Q: A phenylalanine juts from a helix of the target, an HTH domain-containing protein from Haloferacaceae, toward a nanobody binder. How do the two meet?

The target sequence: MTRNRDEEGKFTELTTSESVLKILENSDDPVMTATEIADKLDVSRDTVGRKLAQLAEVDKVGRKEVGARSVVWWIK

The starting nanobody: QLQLVESGGGLVQAGGSLRLSCTASGSTNGMGWFRQGPGKEREFVAYIENSLGSIYYADSVKGRFTISRDNAKNTLYLQMNSLKSEDTAVYYCAAAVLVGVQVYPVWGKGTRVTVSS

Predicted starting complex, target first:
Amino acid sequence: MTRNRDEEGKFTELTTSESVLKILENSDDPVMTATEIADKLDVSRDTVGRKLAQLAEVDKVGRKEVGARSVVWWIK
Amino acid sequence: QLQLVESGGGLVQAGGSLRLSCTASGSTNGMGWFRQGPGKEREFVAYIENSLGSIYYADSVKGRFTISRDNAKNTLYLQMNSLKSEDTAVYYCAAAVLVGVQVYPVWGKGTRVTVSS
């Protein structure tokens, strides 16, 4: 239960970009917002946003602005 | 089920070098090394993310250890230079496996590194 709590947290940190990709892959919706992903991971929206931007730079996710302040993301 | 097999541990004099290897039997979402010294808890050493390829090191090994991987051989390496007695530990290969949104670590059996003065 509490065994390796520090290791568990470390693995979660180290795998955030993979977790973001997995959420997009498993989503019932064709696109998601950073807020929706962050809620599922219990990670800050800013952290998820940075990972999504990095993943977009390497062409792993797509990005589209869909209003003045709304951005949606999807798996490529 | 995923298996991780480490090798390359041994006895080495301070200031020396060793290279550890870890071969994975299947796909991972990232791989790295942890270590457990005498009377200590297991601690993080180094890690490579799968998708972004980002590399992370513990502060205590930065500049001395280099992590790398050979995707064709599904093998992770840890080049350890300028070894100190404090580096004496059992080194464990670790992999992250995602099932849904859950992260599951997979561990190797460990390989012992002893640094003598």

A: Every structure and outcome here is a computed prediction, untested by experiment. Numbering runs sequentially along each chain, without an antibody scheme. That phenylalanine is the target's Phe11, surrounded by binder residues including Tyr47, Ala96, Val103 and Pro105. Farther along, the target's Glu18 accepts hydrogen bonds from the binder's Asn29 and Ser51. Each round makes one substitution in the best design so far, the template.

Q: What does Asn50Ser, in the binder's CDR2 loop, do?

A: It is predicted to impair binding. Asn50 only grazes the target's Glu18, whereas serine hydrogen-bonds to it through both backbone and side chain. However, the binder's Asn29 and Ser51 lose their bonds to Glu18. Despite some new contacts elsewhere, the rearranged network seems a poor trade, and the starting design remains the template.

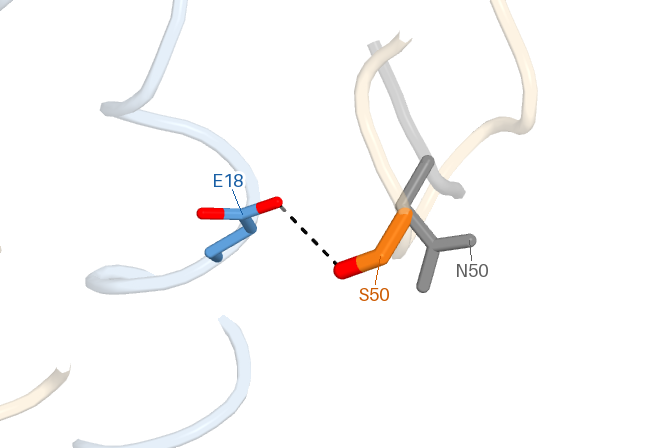
Asn50Ser beside the target's Glu18, with the old side chain gray, the new one orange and the target blue. These views use one predicted model apiece and draw its polar contacts as dashes; the text counts only contacts that most of the models share.

Q: And Tyr47Trp, just before CDR2?

A: Predicted binding is improved. Tryptophan keeps tyrosine's contacts with the target's Phe11 and Leu14 and also reaches Thr15, so the larger ring probably covers this helix better. The binder's Asn50 and the backbone of Val101 gain hydrogen bonds to the target's Glu18 and Ser19, respectively, though other contacts lapse, including Asn29's bond to Glu18. Trp47 joins the template.

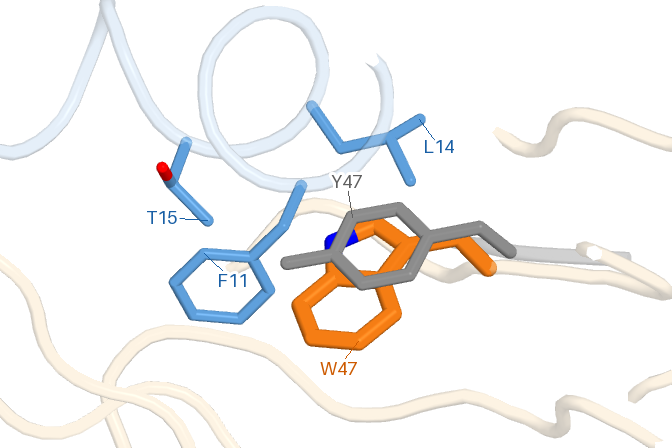
Tyr47Trp with the target's Phe11, Leu14 and Thr15.

Q: How does Ser51Gly fare in CDR2?

A: Predicted binding is sharply reduced. Serine holds the target's Glu18 through backbone and side-chain hydrogen bonds, while glycine merely skims the surface. The binder's Asn50 also loses its bond to Glu18, and Glu49 its salt bridge to the target's Lys51. Removing the hydroxyl and adding flexibility may loosen the whole loop.

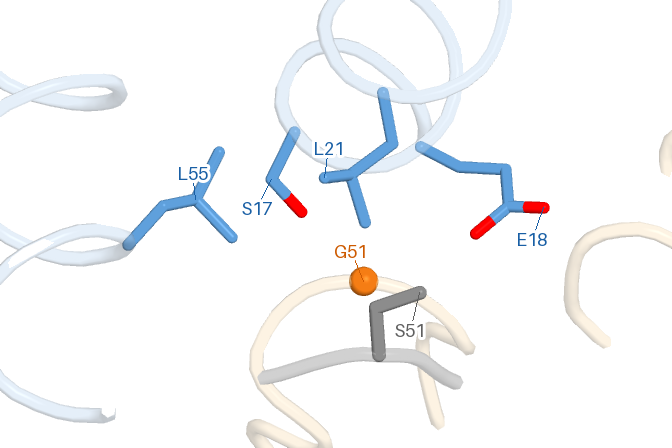
Ser51Gly with the target's Ser17, Glu18, Leu21 and Leu55.

Q: What about Val103Thr, in the CDR3 loop?

A: This substitution is predicted to improve binding. Threonine has nearly the shape of valine, with a hydroxyl replacing one methyl group. It still rests against the target's Phe11 and Thr15 and now hydrogen-bonds to Thr15, which likely explains the gain. The template now carries Trp47 and Thr103.

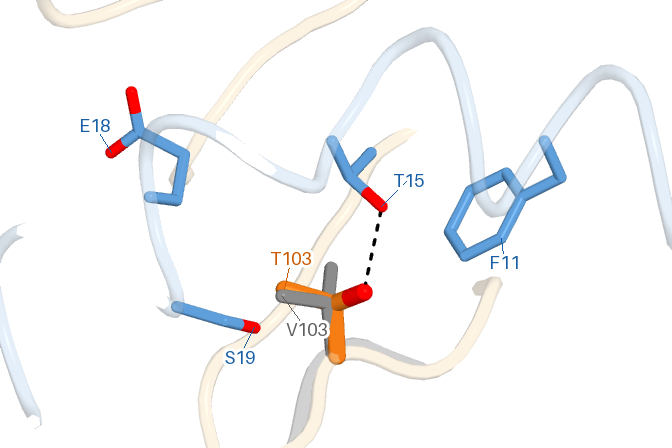
Val103Thr with the target's Phe11, Thr15, Glu18 and Ser19.

Q: What comes of Asn50Arg?

A: It is predicted to impair binding severely. In this template, Asn50 lies against the target's Glu18 and hydrogen-bonds to it. Arginine offers only a backbone bond, with no salt bridge despite its opposite charge, and the binder's Thr103 slips off the target's Phe11. The long side chain may be badly placed to use its charge.

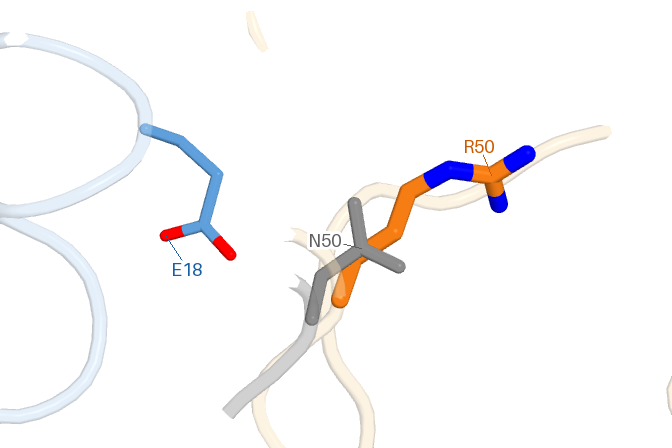
Asn50Arg beside the target's Glu18.

Q: And Pro105Val, toward the end of CDR3?

A: Predicted binding falls steeply. Proline sits against the target's Phe11, but the valine variant cannot be placed reliably on the target, so its contacts are unknown. Proline's ring restricts the backbone and may keep this loop in shape.

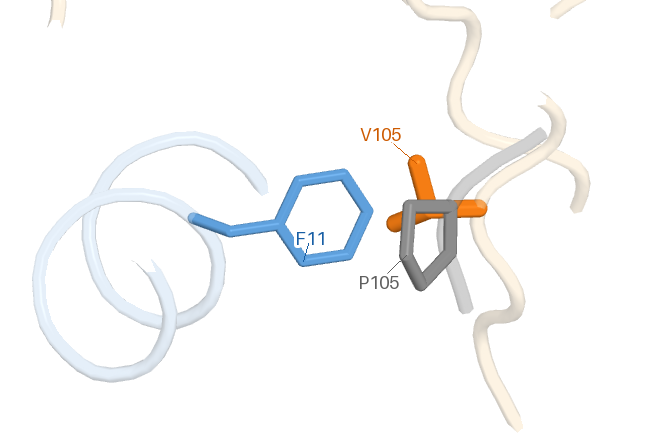
Pro105Val overlaid on the template's pose, with the target's Phe11.

Q: What happens with Ala95Leu, at the base of CDR3?

A: Predicted binding is greatly reduced. Neither residue does more than brush the target's Phe11. The losses lie elsewhere: the binder's Asn50 lets go of the target's Glu18, and Ala96 no longer meets the target's Thr15. The extra bulk plausibly displaces the neighbouring loops.

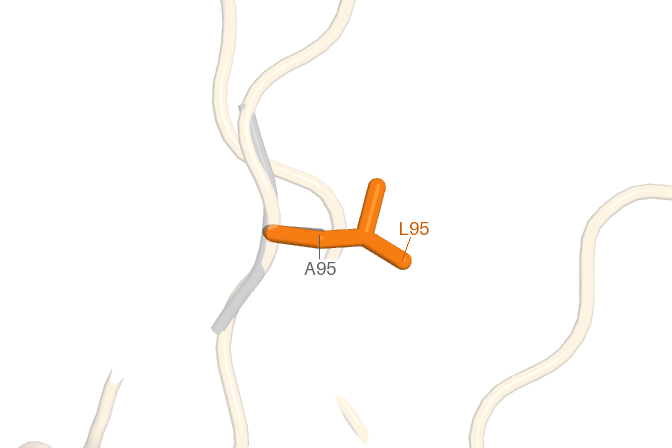
Ala95Leu in the binder, with no target residue near enough to draw.

Q: How does Asn50Val compare with the template?

A: It is predicted to impair binding. Valine's side chain cannot replace asparagine's hydrogen bond to the target's Glu18 and hardly reaches that residue. A new bond from the binder's Glu41 to the target's Asn4 apparently fails to compensate. Together with serine and arginine, this suggests that both the length and the polarity of asparagine matter.

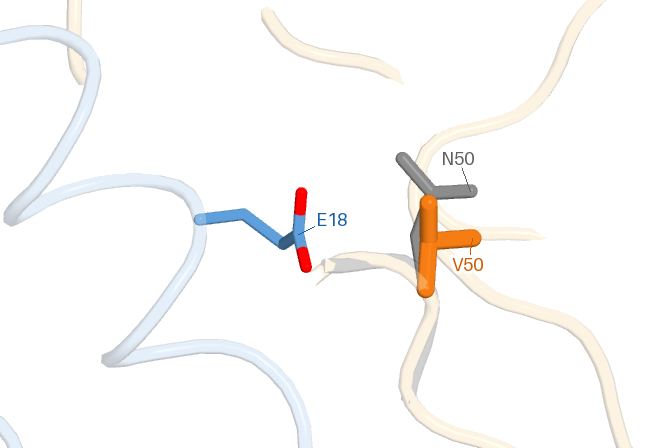
Asn50Val beside the target's Glu18.

Q: What does the round with Pro105Tyr show?

A: A large reduction in predicted binding. An aromatic ring could in principle stack on the target's Phe11, where proline rests, but no dependable arrangement of the complex emerges. Lost rigidity or added bulk could be responsible.

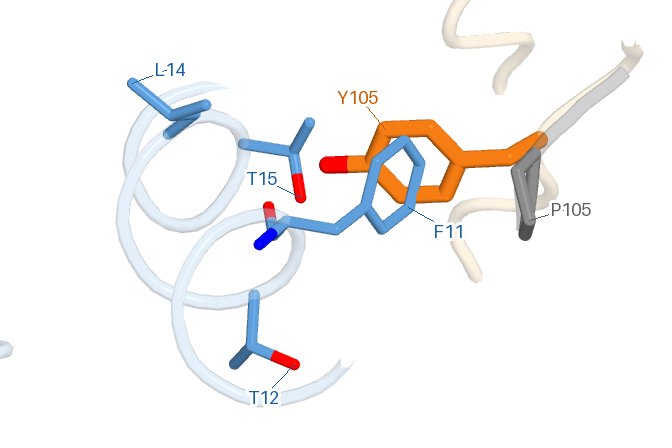
Pro105Tyr overlaid on the template's pose, with the target's Phe11, Thr12, Leu14 and Thr15.

Q: And Leu98His, within CDR3?

A: This is predicted to impair binding greatly. Leucine lies against the target's Glu18 and Lys22, whose charged tips sit on hydrocarbon stems. The more polar histidine may suit those stems poorly, although the variant's placement is too uncertain to tell.

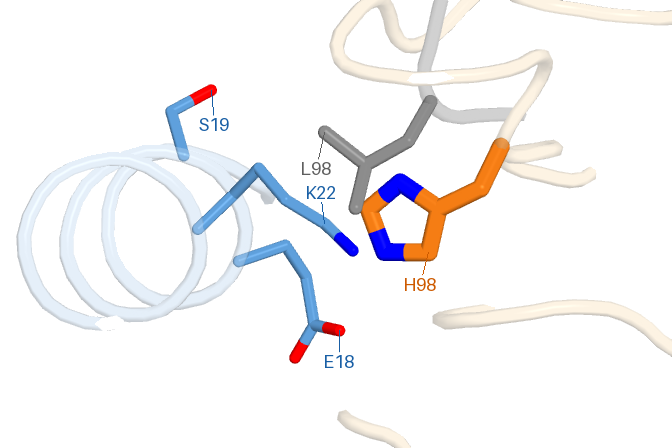
Leu98His overlaid on the template's pose, with the target's Glu18, Ser19 and Lys22.

Q: What is the effect of Tyr56Phe, just after CDR2?

A: Predicted binding is essentially unchanged. Either ring leans on the target's Leu14, so the hydroxyl appears dispensable. The binder's Ala96 loses contact with the target's Thr15 at little apparent cost. The template keeps tyrosine.

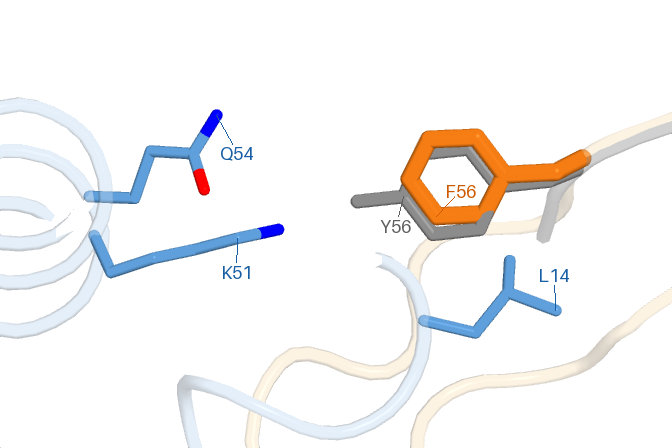
Tyr56Phe with the target's Leu14, Lys51 and Gln54.

Q: How does Pro105Gln turn out?

A: Predicted binding is much reduced. Glutamine still contacts the target's Phe11, as proline does. Yet the binder's Trp47 leaves the target's Thr15, and the hydrogen bonds from Asn50 and Val101 to the target's Glu18 and Ser19 disappear. Touching Phe11 thus seems insufficient, which supports a role for proline in positioning its surroundings.

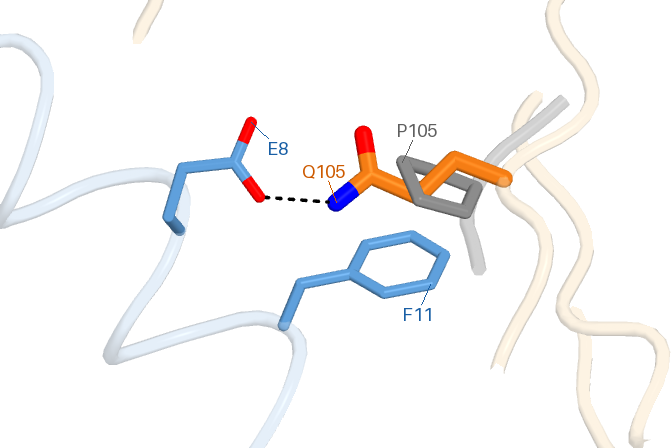
Pro105Gln with the target's Glu8 and Phe11.

Q: And Pro105Met?

A: It too is predicted to impair binding heavily. Methionine is hydrophobic and might stand in for proline against the target's Phe11, but the modelled complex is too doubtful to read. Like valine, tyrosine and glutamine, it lacks proline's backbone constraint, a plausible common cause.

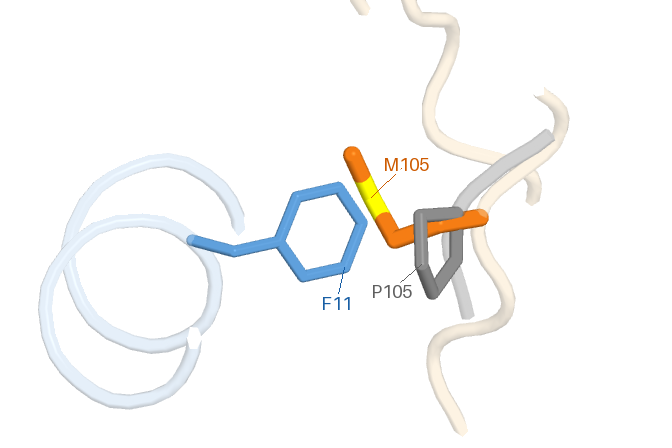
Pro105Met overlaid on the template's pose, with the target's Phe11.

Q: What does Thr103Ile do?

A: It reduces predicted binding. Isoleucine touches the target's Thr15 and Glu18, but gives up threonine's hydrogen bond to Thr15 and its contact with Phe11. The binder's Trp47 and Ala96 also part from Thr15, and Val101 loses its bond to the target's Ser19. This spot appears to prefer a compact side chain with a hydroxyl, and Thr103 stays.

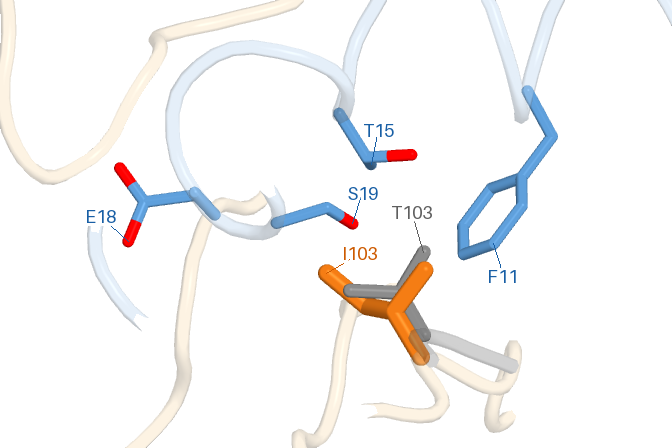
Thr103Ile with the target's Phe11, Thr15, Glu18 and Ser19.

Q: What about Leu52Gln, in CDR2?

A: Predicted binding drops sharply. Leucine nestles among the target's Ser17, Gln54 and Leu55, bridging two helices. With glutamine there is no trustworthy binding geometry to inspect, but burying a polar amide in leucine's place may be costly.

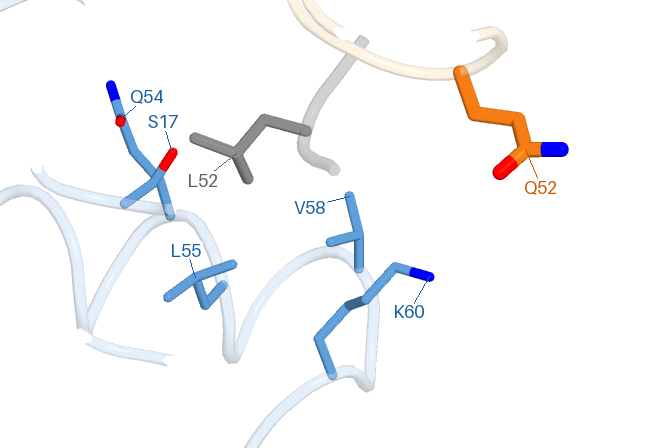
Leu52Gln overlaid on the template's pose, with the target's Ser17, Gln54, Leu55, Val58 and Lys60.

Q: How does Ala96Tyr fare in CDR3?

A: It is predicted to impair binding severely. Alanine's methyl group fits against the target's Phe11 and Thr15, probably leaving little room for a ring. Crowding remains an inference, since the variant's position on the target is unresolved.

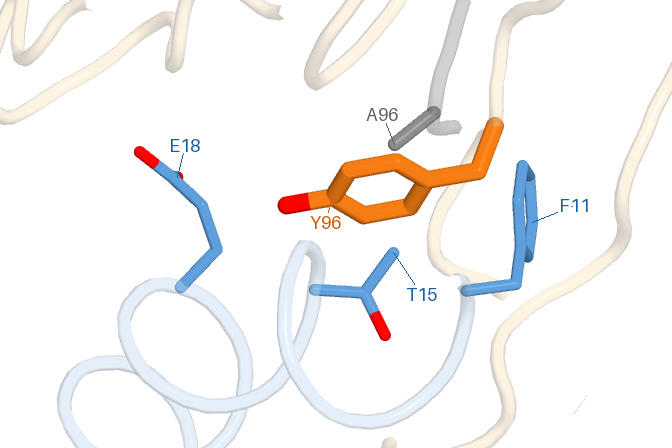
Ala96Tyr overlaid on the template's pose, with the target's Phe11, Thr15 and Glu18.

Q: And Gly100Glu, in the middle of CDR3?

A: Predicted binding stays about the same. Like glycine, glutamate has only glancing contact with the target's Lys22, and it forms no salt bridge, perhaps because it faces solvent. The binder's Arg42 loses some contact with the target's Glu7. The template retains glycine.

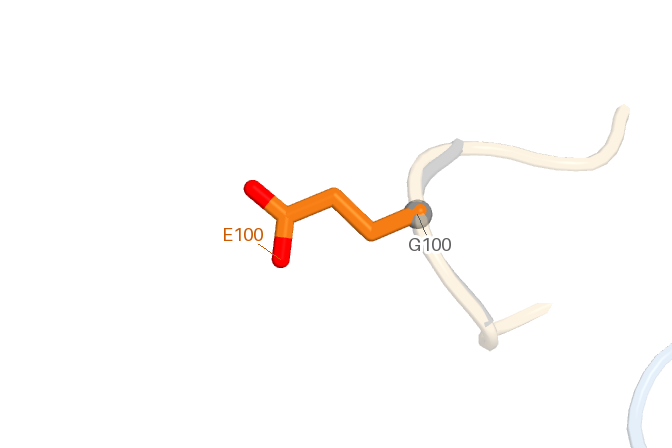
Gly100Glu in the binder, with no target residue near enough to draw.

Q: Which design comes out best?

A: The one combining Tyr47Trp and Val103Thr. Its predicted binding is greatly improved over the start, although confidence in the modelled interface is only moderate.

Its sequence: QLQLVESGGGLVQAGGSLRLSCTASGSTNGMGWFRQGPGKEREFVAWIENSLGSIYYADSVKGRFTISRDNAKNTLYLQMNSLKSEDTAVYYCAAAVLVGVQTYPVWGKGTRVTVSS

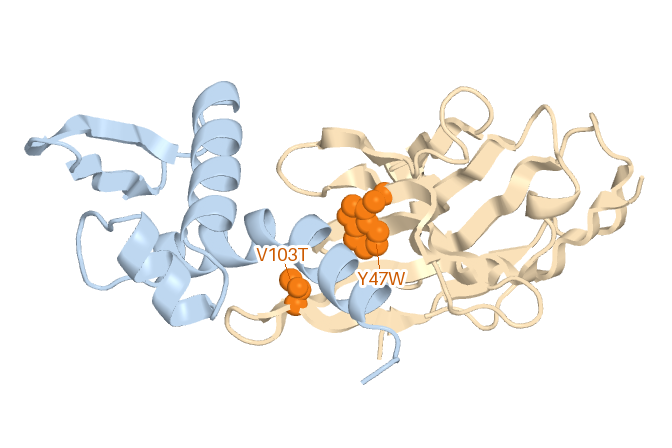
The final complex, with the target pale blue, the binder pale orange and the substituted side chains, Trp47 and Thr103, as orange spheres.

Q: So what does this target want from a binder?

A: The predictions favor a close fit over the target's Phe11, Leu14 and Thr15. On the binder, that means a broad aromatic ring at position 47, small residues at 95 and 96, a compact hydrogen-bonding threonine at 103 and proline at 105. Around the target's Glu18, they favor the binder's short polar Asn50 and Ser51, with leucines at 52 and 98 providing nonpolar contact nearby. The best design also keeps salt bridges from its Arg42 and Glu49 to the target's Glu7 and Lys51, though no round substitutes those residues.

The binder appears to tolerate phenylalanine at 56 and glutamate at 100, without gain. The predictions argue against enlarging the alanines, replacing the proline, making those leucines polar or disturbing the hydrogen bonds to the target's Glu18, even to bring an opposite charge close to it.